The target is a bacterial protein with a polymerase beta nucleotidyltransferase domain. The site in question combines helices, strands and loops, and it presents both hydrophobic and charged side chains. The binder is a nanobody, whose three variable loops are called CDR1, CDR2 and CDR3.

Target sequence: MQKKNKKLRLANNALRSIVDRIREGYFPEKIILFGSLSTGKINASSDIDIMVIKKTTKNPWDRMKDIDCFVDHEFPVDFLVYTPSEIKNRIEDGDVFVKDILEHGKIVYEK

Starting nanobody: QVQLQESGGGLVQAGGSLRLSCAASGNISSIKAMGWYRQAPGKEREFVAAIYRFGSTDYADSVKGRFTISRDNAKNTVYLQMNSLKPEDTAVYYCASSPKSYWGQGTQVTVSS

Computed backbone of the complex, before any changes:
Amino acid sequence: MQKKNKKLRLANNALRSIVDRIREGYFPEKIILFGSLSTGKINASSDIDIMVIKKTTKNPWDRMKDIDCFVDHEFPVDFLVYTPSEIKNRIEDGDVFVKDILEHGKIVYEK
Amino acid sequence: QVQLQESGGGLVQAGGSLRLSCAASGNISSIKAMGWYRQAPGKEREFVAAIYRFGSTDYADSVKGRFTISRDNAKNTVYLQMNSLKPEDTAVYYCASSPKSYWGQGTQVTVSS
């Protein structure tokens, strides 16, 4: 019980810091938390999982380089960066993973 | 802090196949994408293929339909299956990571006619 509460507190502090840095330095349209932290089912190996929606013409590889300094943290973070049009296309193509994030994820920042 | 080790290069006749491997070690939590670049003598390094967190992939137009990138998460290893090889595929193939840019030492692929 105590270890779960400490990990959750550390994760929430890290999330707040990361969201603030991305918002202020990368200027995304939206950030969505998903995975175990969004459902509250935290274990020892849990990561922060976020989807960042950003208008950009850069390819996915270069987007990751651009955002890196804002997501870098001691607490484990996994992230995706999609454009609004990529999100639309994935929904139209039946991408259940993206649909689940949009339906059940927690919006932690929206422009 | 991350080491990338390529293997699987070699000499093959045109029309043949090779499978490259890239094993990642060290601080692998910093790796959110892995991919392959190649450099032929006298040419700039060019993108070949990438695989991203949660499974999406990208390919250069010159290799679409012939090359397939895949990943074994348990082994922290990315594979490039290269089929229908052509002499113009001859290059040193480098494994690369993103967002932290780490590079392997390269593995030679030579396609003879």
């Amino acid at each position: 019980m105590q270890k779960k509460n400490k990990k959750l507190r550390l994760a929430n502090n890290a999330l707040r810091s990361i969201v603030d840095r991305i918002r202020e330095g990368y200027f995304p349209e939206k950030i969505i938390l998903f995975g175990s932290l969004s459902t509250g089912k935290i274990n020892a190996s849990s990561d922060i999982d976020i989807m960042v929606i950003k208008k950009t013409t850069k390819n996915p590889w270069d987007r990751m380089k651009d955002i890196d300094c804002f997501v870098d943290h001691e607490f484990p973070v996994d992230f995706l960066v999609y454009t609004p049009s990529e999100i639309k296309n994935r929904i139209e193509d039946g991408d259940v993973f993206v649909k689940d994030i949009l339906e059940h994820g927690k919006i932690v920042y929206e422009k | 802090q991350v080491q990338l080790q390529e293997s699987g290069g070699g000499l093959v006749q045109a029309g043949g196949s090779l499978r490259l491997s890239c094993a990642a070690s060290g601080n692998i939590s910093s790796i959110k994408a892995m991919g392959w670049y190649r450099q032929a003598p006298g040419k700039e390094r060019e993108f070949v293929a990438a695989i991203y967190r949660f499974g999406s992939t990208d390919y250069a137009d010159s290799v679409k339909g012939r090359f397939t990138i895949s990943r074994d998460n348990a082994k922290n290893t990315v594979y490039l299956q290269m089929n229908s090889l052509k002499p113009e595929d001859t290059a040193v193939y480098y494994c690369a990571s993103s967002p932290k840019s780490y590079w392997g030492q390269g593995t030679q692929v030579t396609v003879s006619s």

Residues are numbered sequentially along each chain, without an antibody numbering scheme. Every structure and every effect on binding here comes from computation, and none has been measured. All mutations are in the nanobody, and each design is built on and compared with the incumbent, the best design so far.

Phe54, in CDR2, rests against the target's Phe34, Asp78, Leu80 and Phe97. If Phe54 to Asn is the only change, does predicted binding stay the same? No, it falls, and the design has no reliable placement on the target. A small polar amide is probably a poor substitute for a ring in such hydrophobic surroundings.

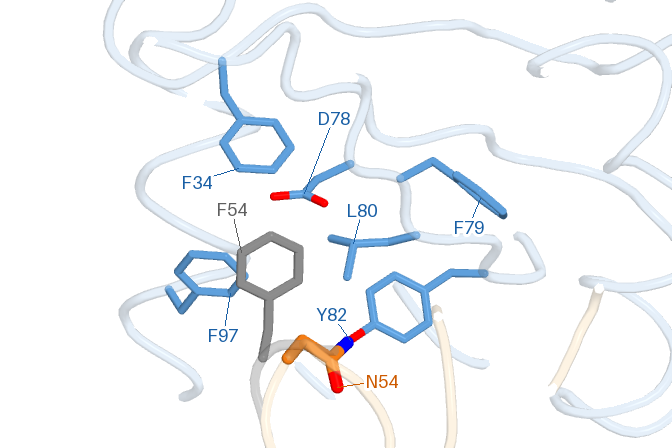
Phe54 to Asn, laid onto the earlier pose near the target's Phe34, Leu80 and Phe97, with the old side chain gray, the new one orange and target residues blue. Throughout, dashed lines are the polar contacts of just the one model drawn; a bond that most other predictions lack is treated as absent in the text.

Ser101, in CDR3, only grazes the target's Lys65. Would Ser101 to Glu hurt the modelled grip? No, it holds about steady, and the incumbent stays. The glutamate also just grazes Lys65, so having opposite charges nearby yields no salt bridge here.

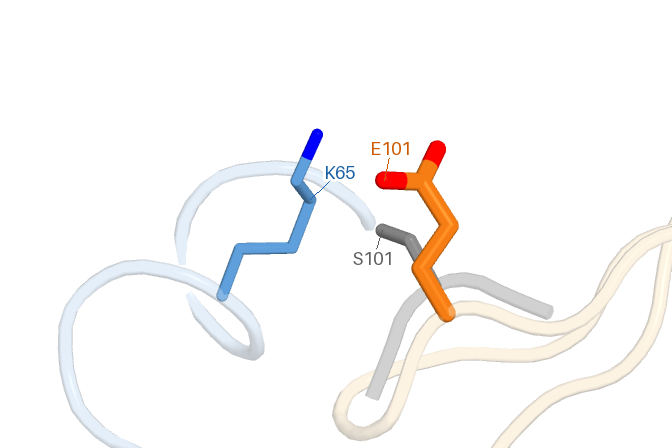
Ser101 to Glu, with the target's Lys65.

Ala50, in CDR2, touches the target's Trp61. Before anyone orders Ala50 to Gln, is it expected to harm binding? No, it helps, and this design becomes the incumbent. Gln50 lies against the target's Pro60. The nanobody's framework joins in too, with Tyr37 hydrogen bonding to the target's Asn59 and Phe47 meeting Asn59 and Pro60, although Ala33 loses touch with Trp61. The longer side chain seems to settle this face of the nanobody against the start of the target's helix.

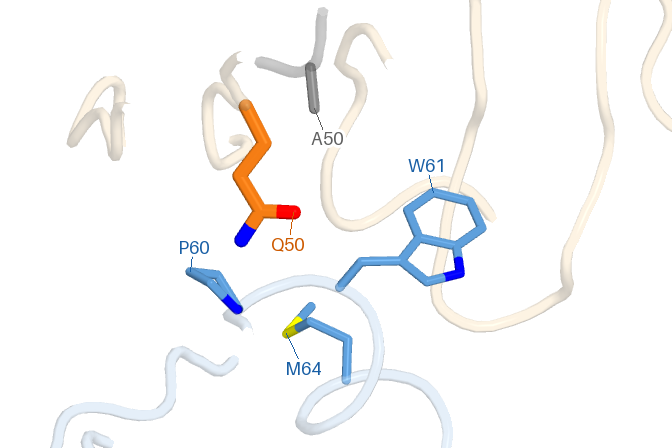
Ala50 to Gln, with the target's Pro60, Trp61 and Met64.

Pro99, in CDR3, sits against the target's Met64, Asp68 and Phe79. What does Pro99 to Gly do to predicted binding? It impairs it severely. Glycine merely brushes the target's Asp68, Val77 and Asp78. The nanobody's Asp58 gains a contact, but its Lys32 loses both a hydrogen bond to the target's Val77 backbone and a salt bridge to Asp78. Trading the most rigid residue for the most flexible may loosen the loop as well as removing contact surface.

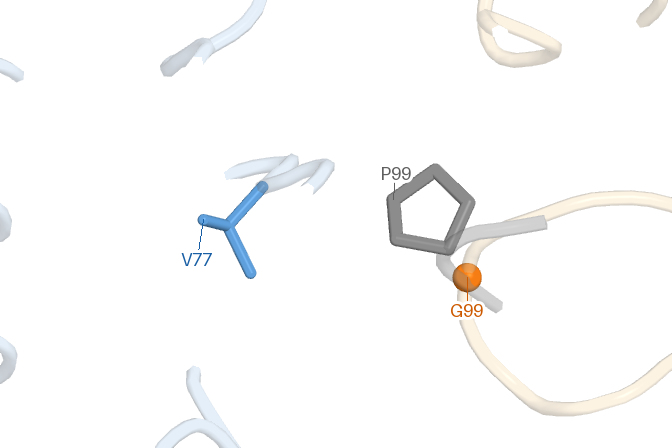
Pro99 to Gly near the target's Val77, with the old binder laid onto the new pose.

Ser56, in CDR2, hydrogen bonds to the target's Tyr82 and touches Phe97. Is Ser56 to Trp predicted to bind worse than the incumbent? Yes, far worse. Yet the tryptophan keeps a hydrogen bond to Tyr82 and spreads across the target's Leu80, Arg90, Phe97, Val98 and Ile101. Meanwhile the nanobody's Lys32, Tyr52 and Phe54 each give up a contact. The bulky ring may push its neighbours out of position, so touching more of the target need not mean fitting better.

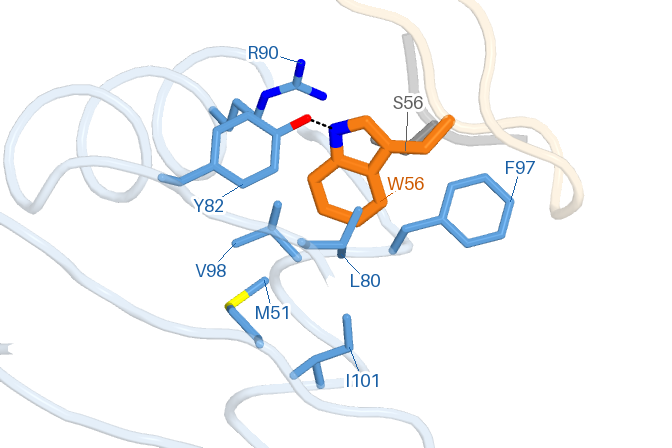
Ser56 to Trp, with the target's Leu80, Tyr82, Arg90 and Phe97.

Tyr52, in CDR2, lies against the target's Met64, Leu80 and Tyr82 and hydrogen bonds to the Val81 backbone, while Ser101 skims Trp61 and Lys65. What is the predicted effect of Tyr52 to Arg with Ser101 to Asp? Decline. Arg52 forms a salt bridge with the target's Asp78, and Asp101 forms one with Lys65. However, Arg52 leaves Leu80 and Tyr82, and the nanobody's Lys32 loses its own bridge to Asp78. The new charge pairs may not repay the lost ring, though the two mutations cannot be judged separately.

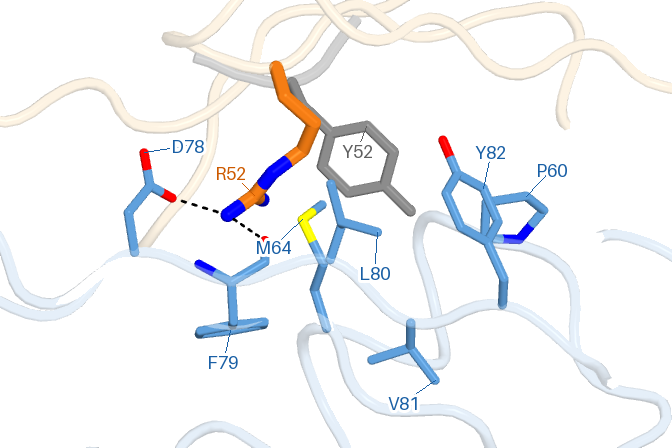
Tyr52 to Arg, with the target's Met64, Asp78, Leu80 and Tyr82.

In the incumbent, Phe54 nestles among the target's Phe34, Asp49, Asp78, Phe79, Leu80 and Phe97. With Phe54 to Gly as the sole difference, is computed binding unchanged? No, it drops sharply, and no convincing complex emerges. Removing the side chain presumably leaves this hydrophobic pocket empty.

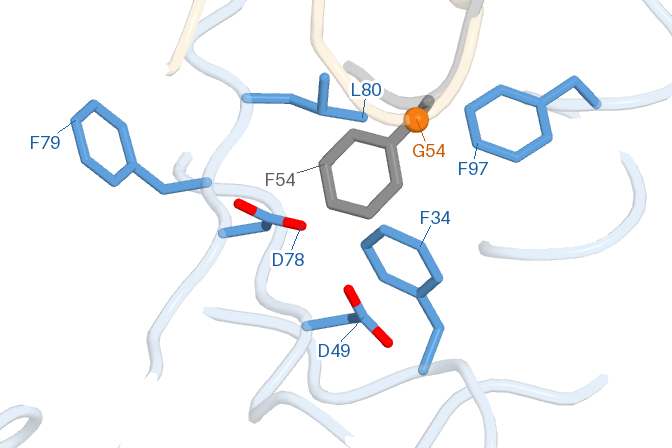
Phe54 to Gly, with the target's Phe34, Leu80 and Phe97.

Alongside Phe54 in its pocket, Ser98 of CDR3 leans on the target's Trp61. Would Phe54 to Tyr with Ser98 to Lys weaken the predicted grip? Yes, greatly, and the nanobody's position becomes uncertain. The added hydroxyl may not suit the pocket, or the long, charged lysine may not fit beside Trp61. Either or both could be responsible.

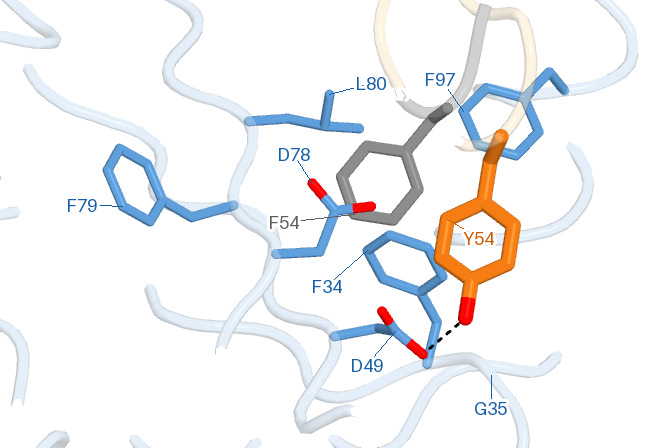
Phe54 to Tyr, with the target's Phe34, Asp49, Leu80 and Phe97.

Ser56 contacts the target's Tyr82 and Phe97, and Ala96, in CDR3, touches Trp61. Does combining Ser56 to Ala with Ala96 to Leu cost any predicted binding? No, it improves it, and the new incumbent carries both along with Gln50. Ala56 gives up the hydrogen bond but stays against Phe97, Leu96 rests on Trp61, and the nanobody's Arg53 gains a salt bridge to the target's Asp47. Both substitutions put more hydrophobic side chains beside aromatic rings, a plausible benefit, but the credit belongs to the pair.

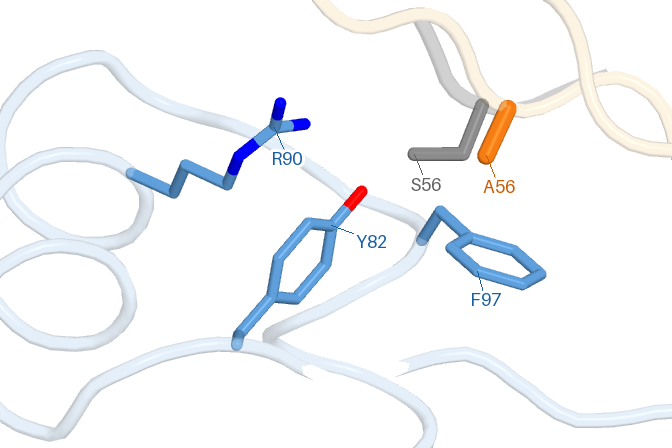
Ser56 to Ala, with the target's Tyr82, Arg90 and Phe97.

Tyr52 now covers the target's Met64 and Leu80, and Leu96 adjoins Trp61. How does modelled binding respond to Tyr52 to Asn with Leu96 to Tyr? It is badly impaired, with no dependable pose to inspect. Lost hydrophobic cover at position 52 and crowding at position 96 are both possible causes.

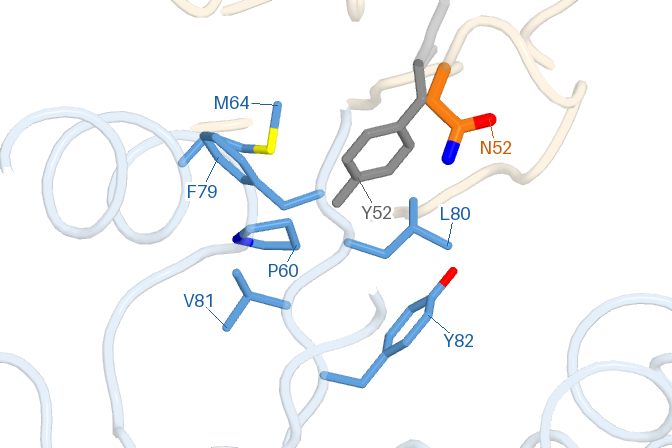
Tyr52 to Asn, with the target's Met64, Leu80 and Tyr82.

With Tyr52 on that same patch, Ser101 lightly touches the target's Trp61 and Lys65. Is Tyr52 to Lys with Ser101 to Gly a weaker predicted binder than the incumbent? Yes, much weaker. Lys52 still reaches Met64 and Leu80 and hydrogen bonds to the target's Phe79 backbone, while Gly101 makes no lasting contact. The nanobody's Phe54 and Pro99 both lose touch with Phe79. A flexible chain may support the interface less well than a ring, though the glycine could also contribute.

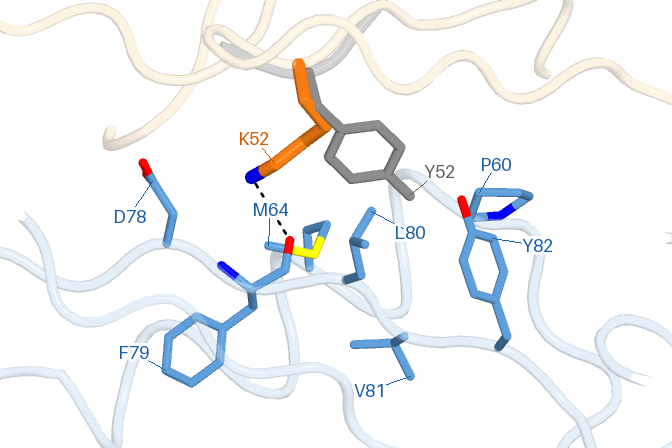
Tyr52 to Lys, with the target's Met64, Phe79 and Leu80.

Phe54 is surrounded here by the target's Phe34, Asp78, Phe79, Leu80 and Phe97. What verdict describes the computed effect of Phe54 to His? Decline, and a steep one. Histidine gains a hydrogen bond to the target's Asp49 but no longer reaches Phe79 or Leu80. Taken with asparagine and glycine, this suggests that the pocket needs hydrophobic bulk that a smaller, polar ring cannot supply.

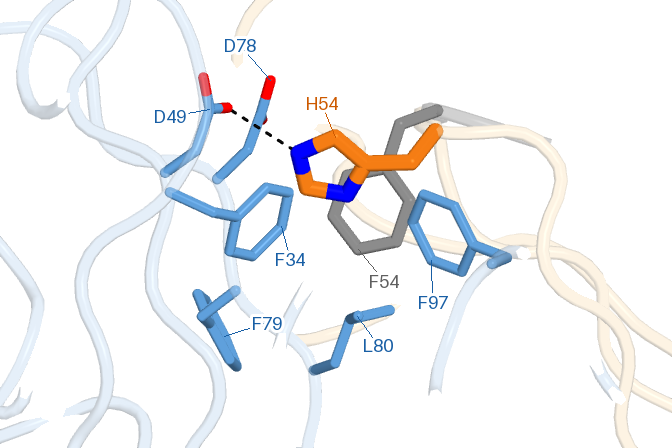
Phe54 to His, with the target's Phe34, Asp49, Phe79 and Leu80.

Lys32, in CDR1, hydrogen bonds to the target's Val77 backbone. Asp58, in CDR2, touches the target's Pro60, hydrogen bonds to Tyr82 and forms a salt bridge with Arg90. If Lys32 to Leu and Asp58 to Ser arrive together, does predicted binding hold? No, it falls a long way, and the complex cannot be modelled with confidence. Leucine's side chain cannot hydrogen bond and serine has no charge to pair with arginine, so the design probably loses polar anchors in both loops.

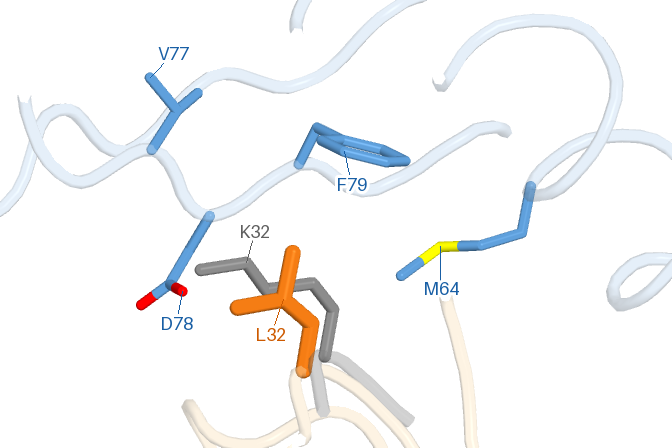
Lys32 to Leu, with the target's Val77, Asp78 and Phe79.

Leu96 sits against the target's Trp61. Would Leu96 to Trp loosen the modelled hold? Yes, by a wide margin. The new ring touches both Trp61 and the target's Lys65, but the nanobody's Tyr37 loses its hydrogen bond to the target's Asn59. Tryptophan may be too large to let the surrounding surfaces seat properly.

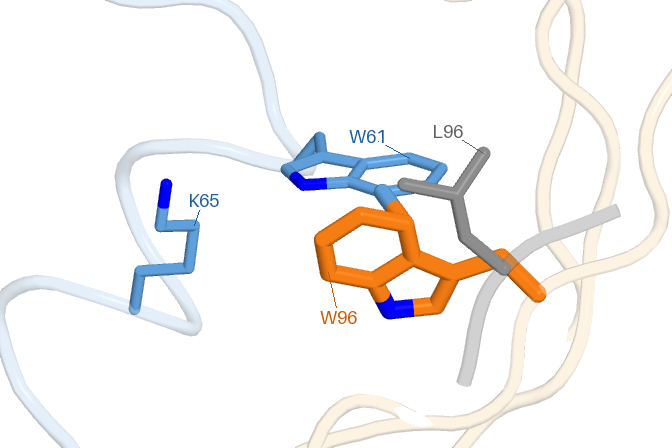
Leu96 to Trp, with the target's Trp61 and Lys65.

Ser97, in CDR3, has only glancing contact with the target's Trp61. Is there a predicted penalty for Ser97 to Asp? No, it is essentially neutral, and the incumbent stands. Aspartate stays just as peripheral, while the neighbouring Ser98 trades its packing against Trp61 for a hydrogen bond and touches the target's Met64. Position 97 seems too loosely engaged for the charge to matter much.

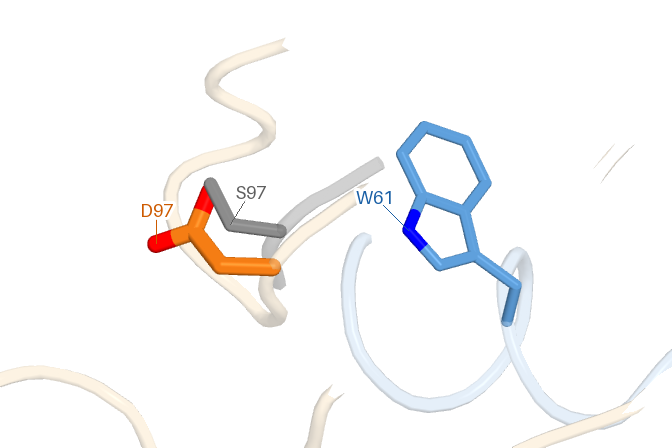
Ser97 to Asp, with the target's Trp61.

Lys32 offers its hydrogen bond to the target's Val77 backbone. What is the expected outcome of Lys32 to Arg? Improved binding, which makes this the incumbent. Arginine keeps that bond, adds a salt bridge to the target's Asp68 and lies against Phe79. The nanobody's Tyr37 and Gln50 gain hydrogen bonds to the target's Asp62 and Trp61 backbone, respectively, although Pro99 lets go of Asp68 and Phe79, and Arg53 of Asp47. Arginine's longer reach and broad, charged tip probably let it serve several partners at once.

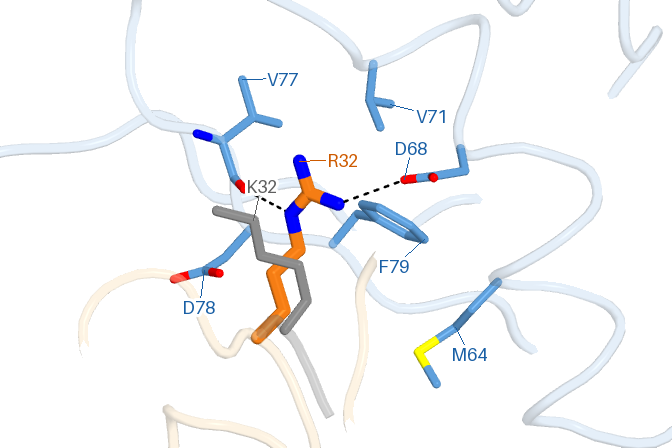
Lys32 to Arg, with the target's Asp68, Val77 and Phe79.

Thr57, in CDR2, hydrogen bonds through its backbone to the target's Arg90. Does Thr57 to Arg fall behind the incumbent in predicted binding? No, it is roughly equivalent, and it is not carried forward. The same bond persists, as one would expect of a contact that does not use the side chain.

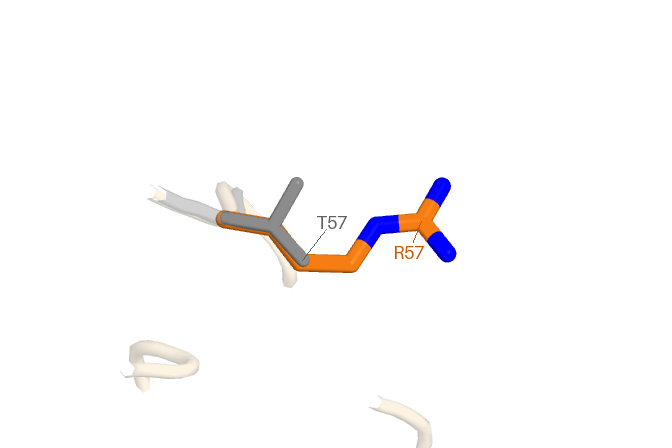
Thr57 to Arg, with no target residue close enough to be drawn.

Leu96 presses on the target's Trp61, and Ser97 just brushes it. What is predicted for Leu96 to Phe with Ser97 to Asn? Decline, by a large amount. Both new residues meet Trp61 much as before, but the nanobody's Arg32 loses its bridge to the target's Asp68, and Tyr37 loses its bond to Asp62. The earlier results with Trp96 and Asp97 make the aromatic ring the likelier cause, though this design does not isolate it.

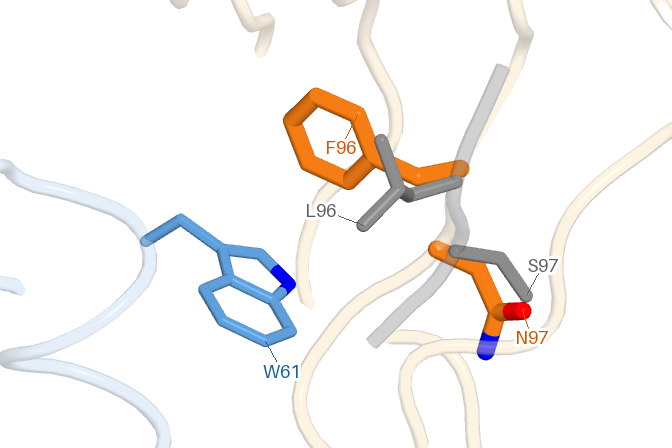
Leu96 to Phe and Ser97 to Asn, with the target's Trp61.

Ser98 also lies against the target's Trp61. If Ser98 to Val is the only change, does computed binding remain level? No, it decreases. Valine keeps the contact, but the nanobody's Gln50 and Ser101 both lose their hydrogen bonds to Trp61. The bulkier, branched side chain may disturb the fit around that residue.

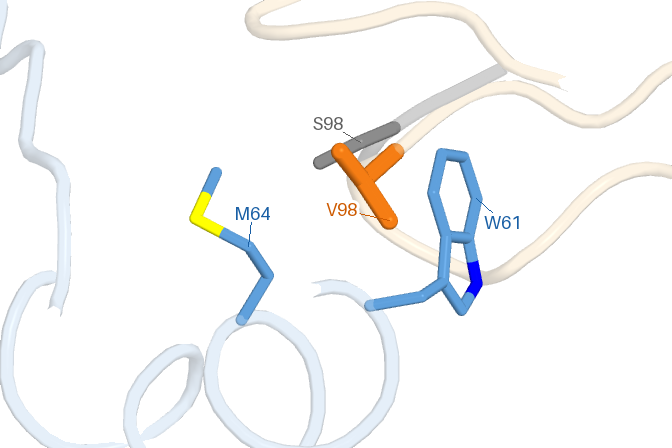
Ser98 to Val, with the target's Trp61 and Met64.

The best design overall carries Lys32 to Arg, Ala50 to Gln, Ser56 to Ala and Ala96 to Leu. It is predicted to bind far better than the starting nanobody, with a confidently modelled interface.

Final nanobody: QVQLQESGGGLVQAGGSLRLSCAASGNISSIRAMGWYRQAPGKEREFVAQIYRFGATDYADSVKGRFTISRDNAKNTVYLQMNSLKPEDTAVYYCLSSPKSYWGQGTQVTVSS

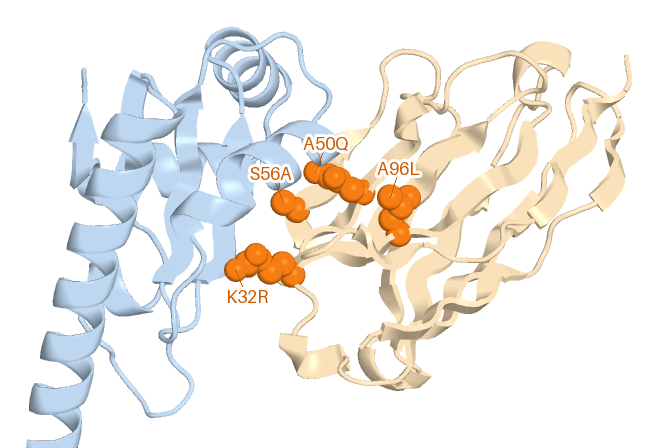
The final complex, with the target pale blue, the binder pale orange and the side chains that differ from the start as orange spheres.

The predictions favor a binder that fits closely around two parts of this target. One is the hydrophobic surface of Phe34, Phe79, Leu80 and Phe97, where the nanobody does best with phenylalanine at 54 and a small residue at 56, with Tyr52 spanning from Leu80 to Met64. The other surrounds the target's Trp61, where the favored combination is glutamine at 50, leucine at 96 and serine at 98, supported by the framework's Tyr37 and Phe47. Proline at 99 is preferred to glycine, perhaps for shaping CDR3.

Charged anchors complete the modelled interface. The nanobody's Arg32 pairs with the target's Asp68, Arg53 with Asp78, and Asp58 with Arg90. Positions 57, 97 and 101 each accept a charged substitution with little predicted effect. The changes to avoid are smaller or more polar residues at 54, tryptophan at 56 and added bulk at 98, and probably also aromatic rings at 96 and loss of the ring at 52. An extra hydrogen bond or salt bridge is not expected to make up for a poorer fit at these positions.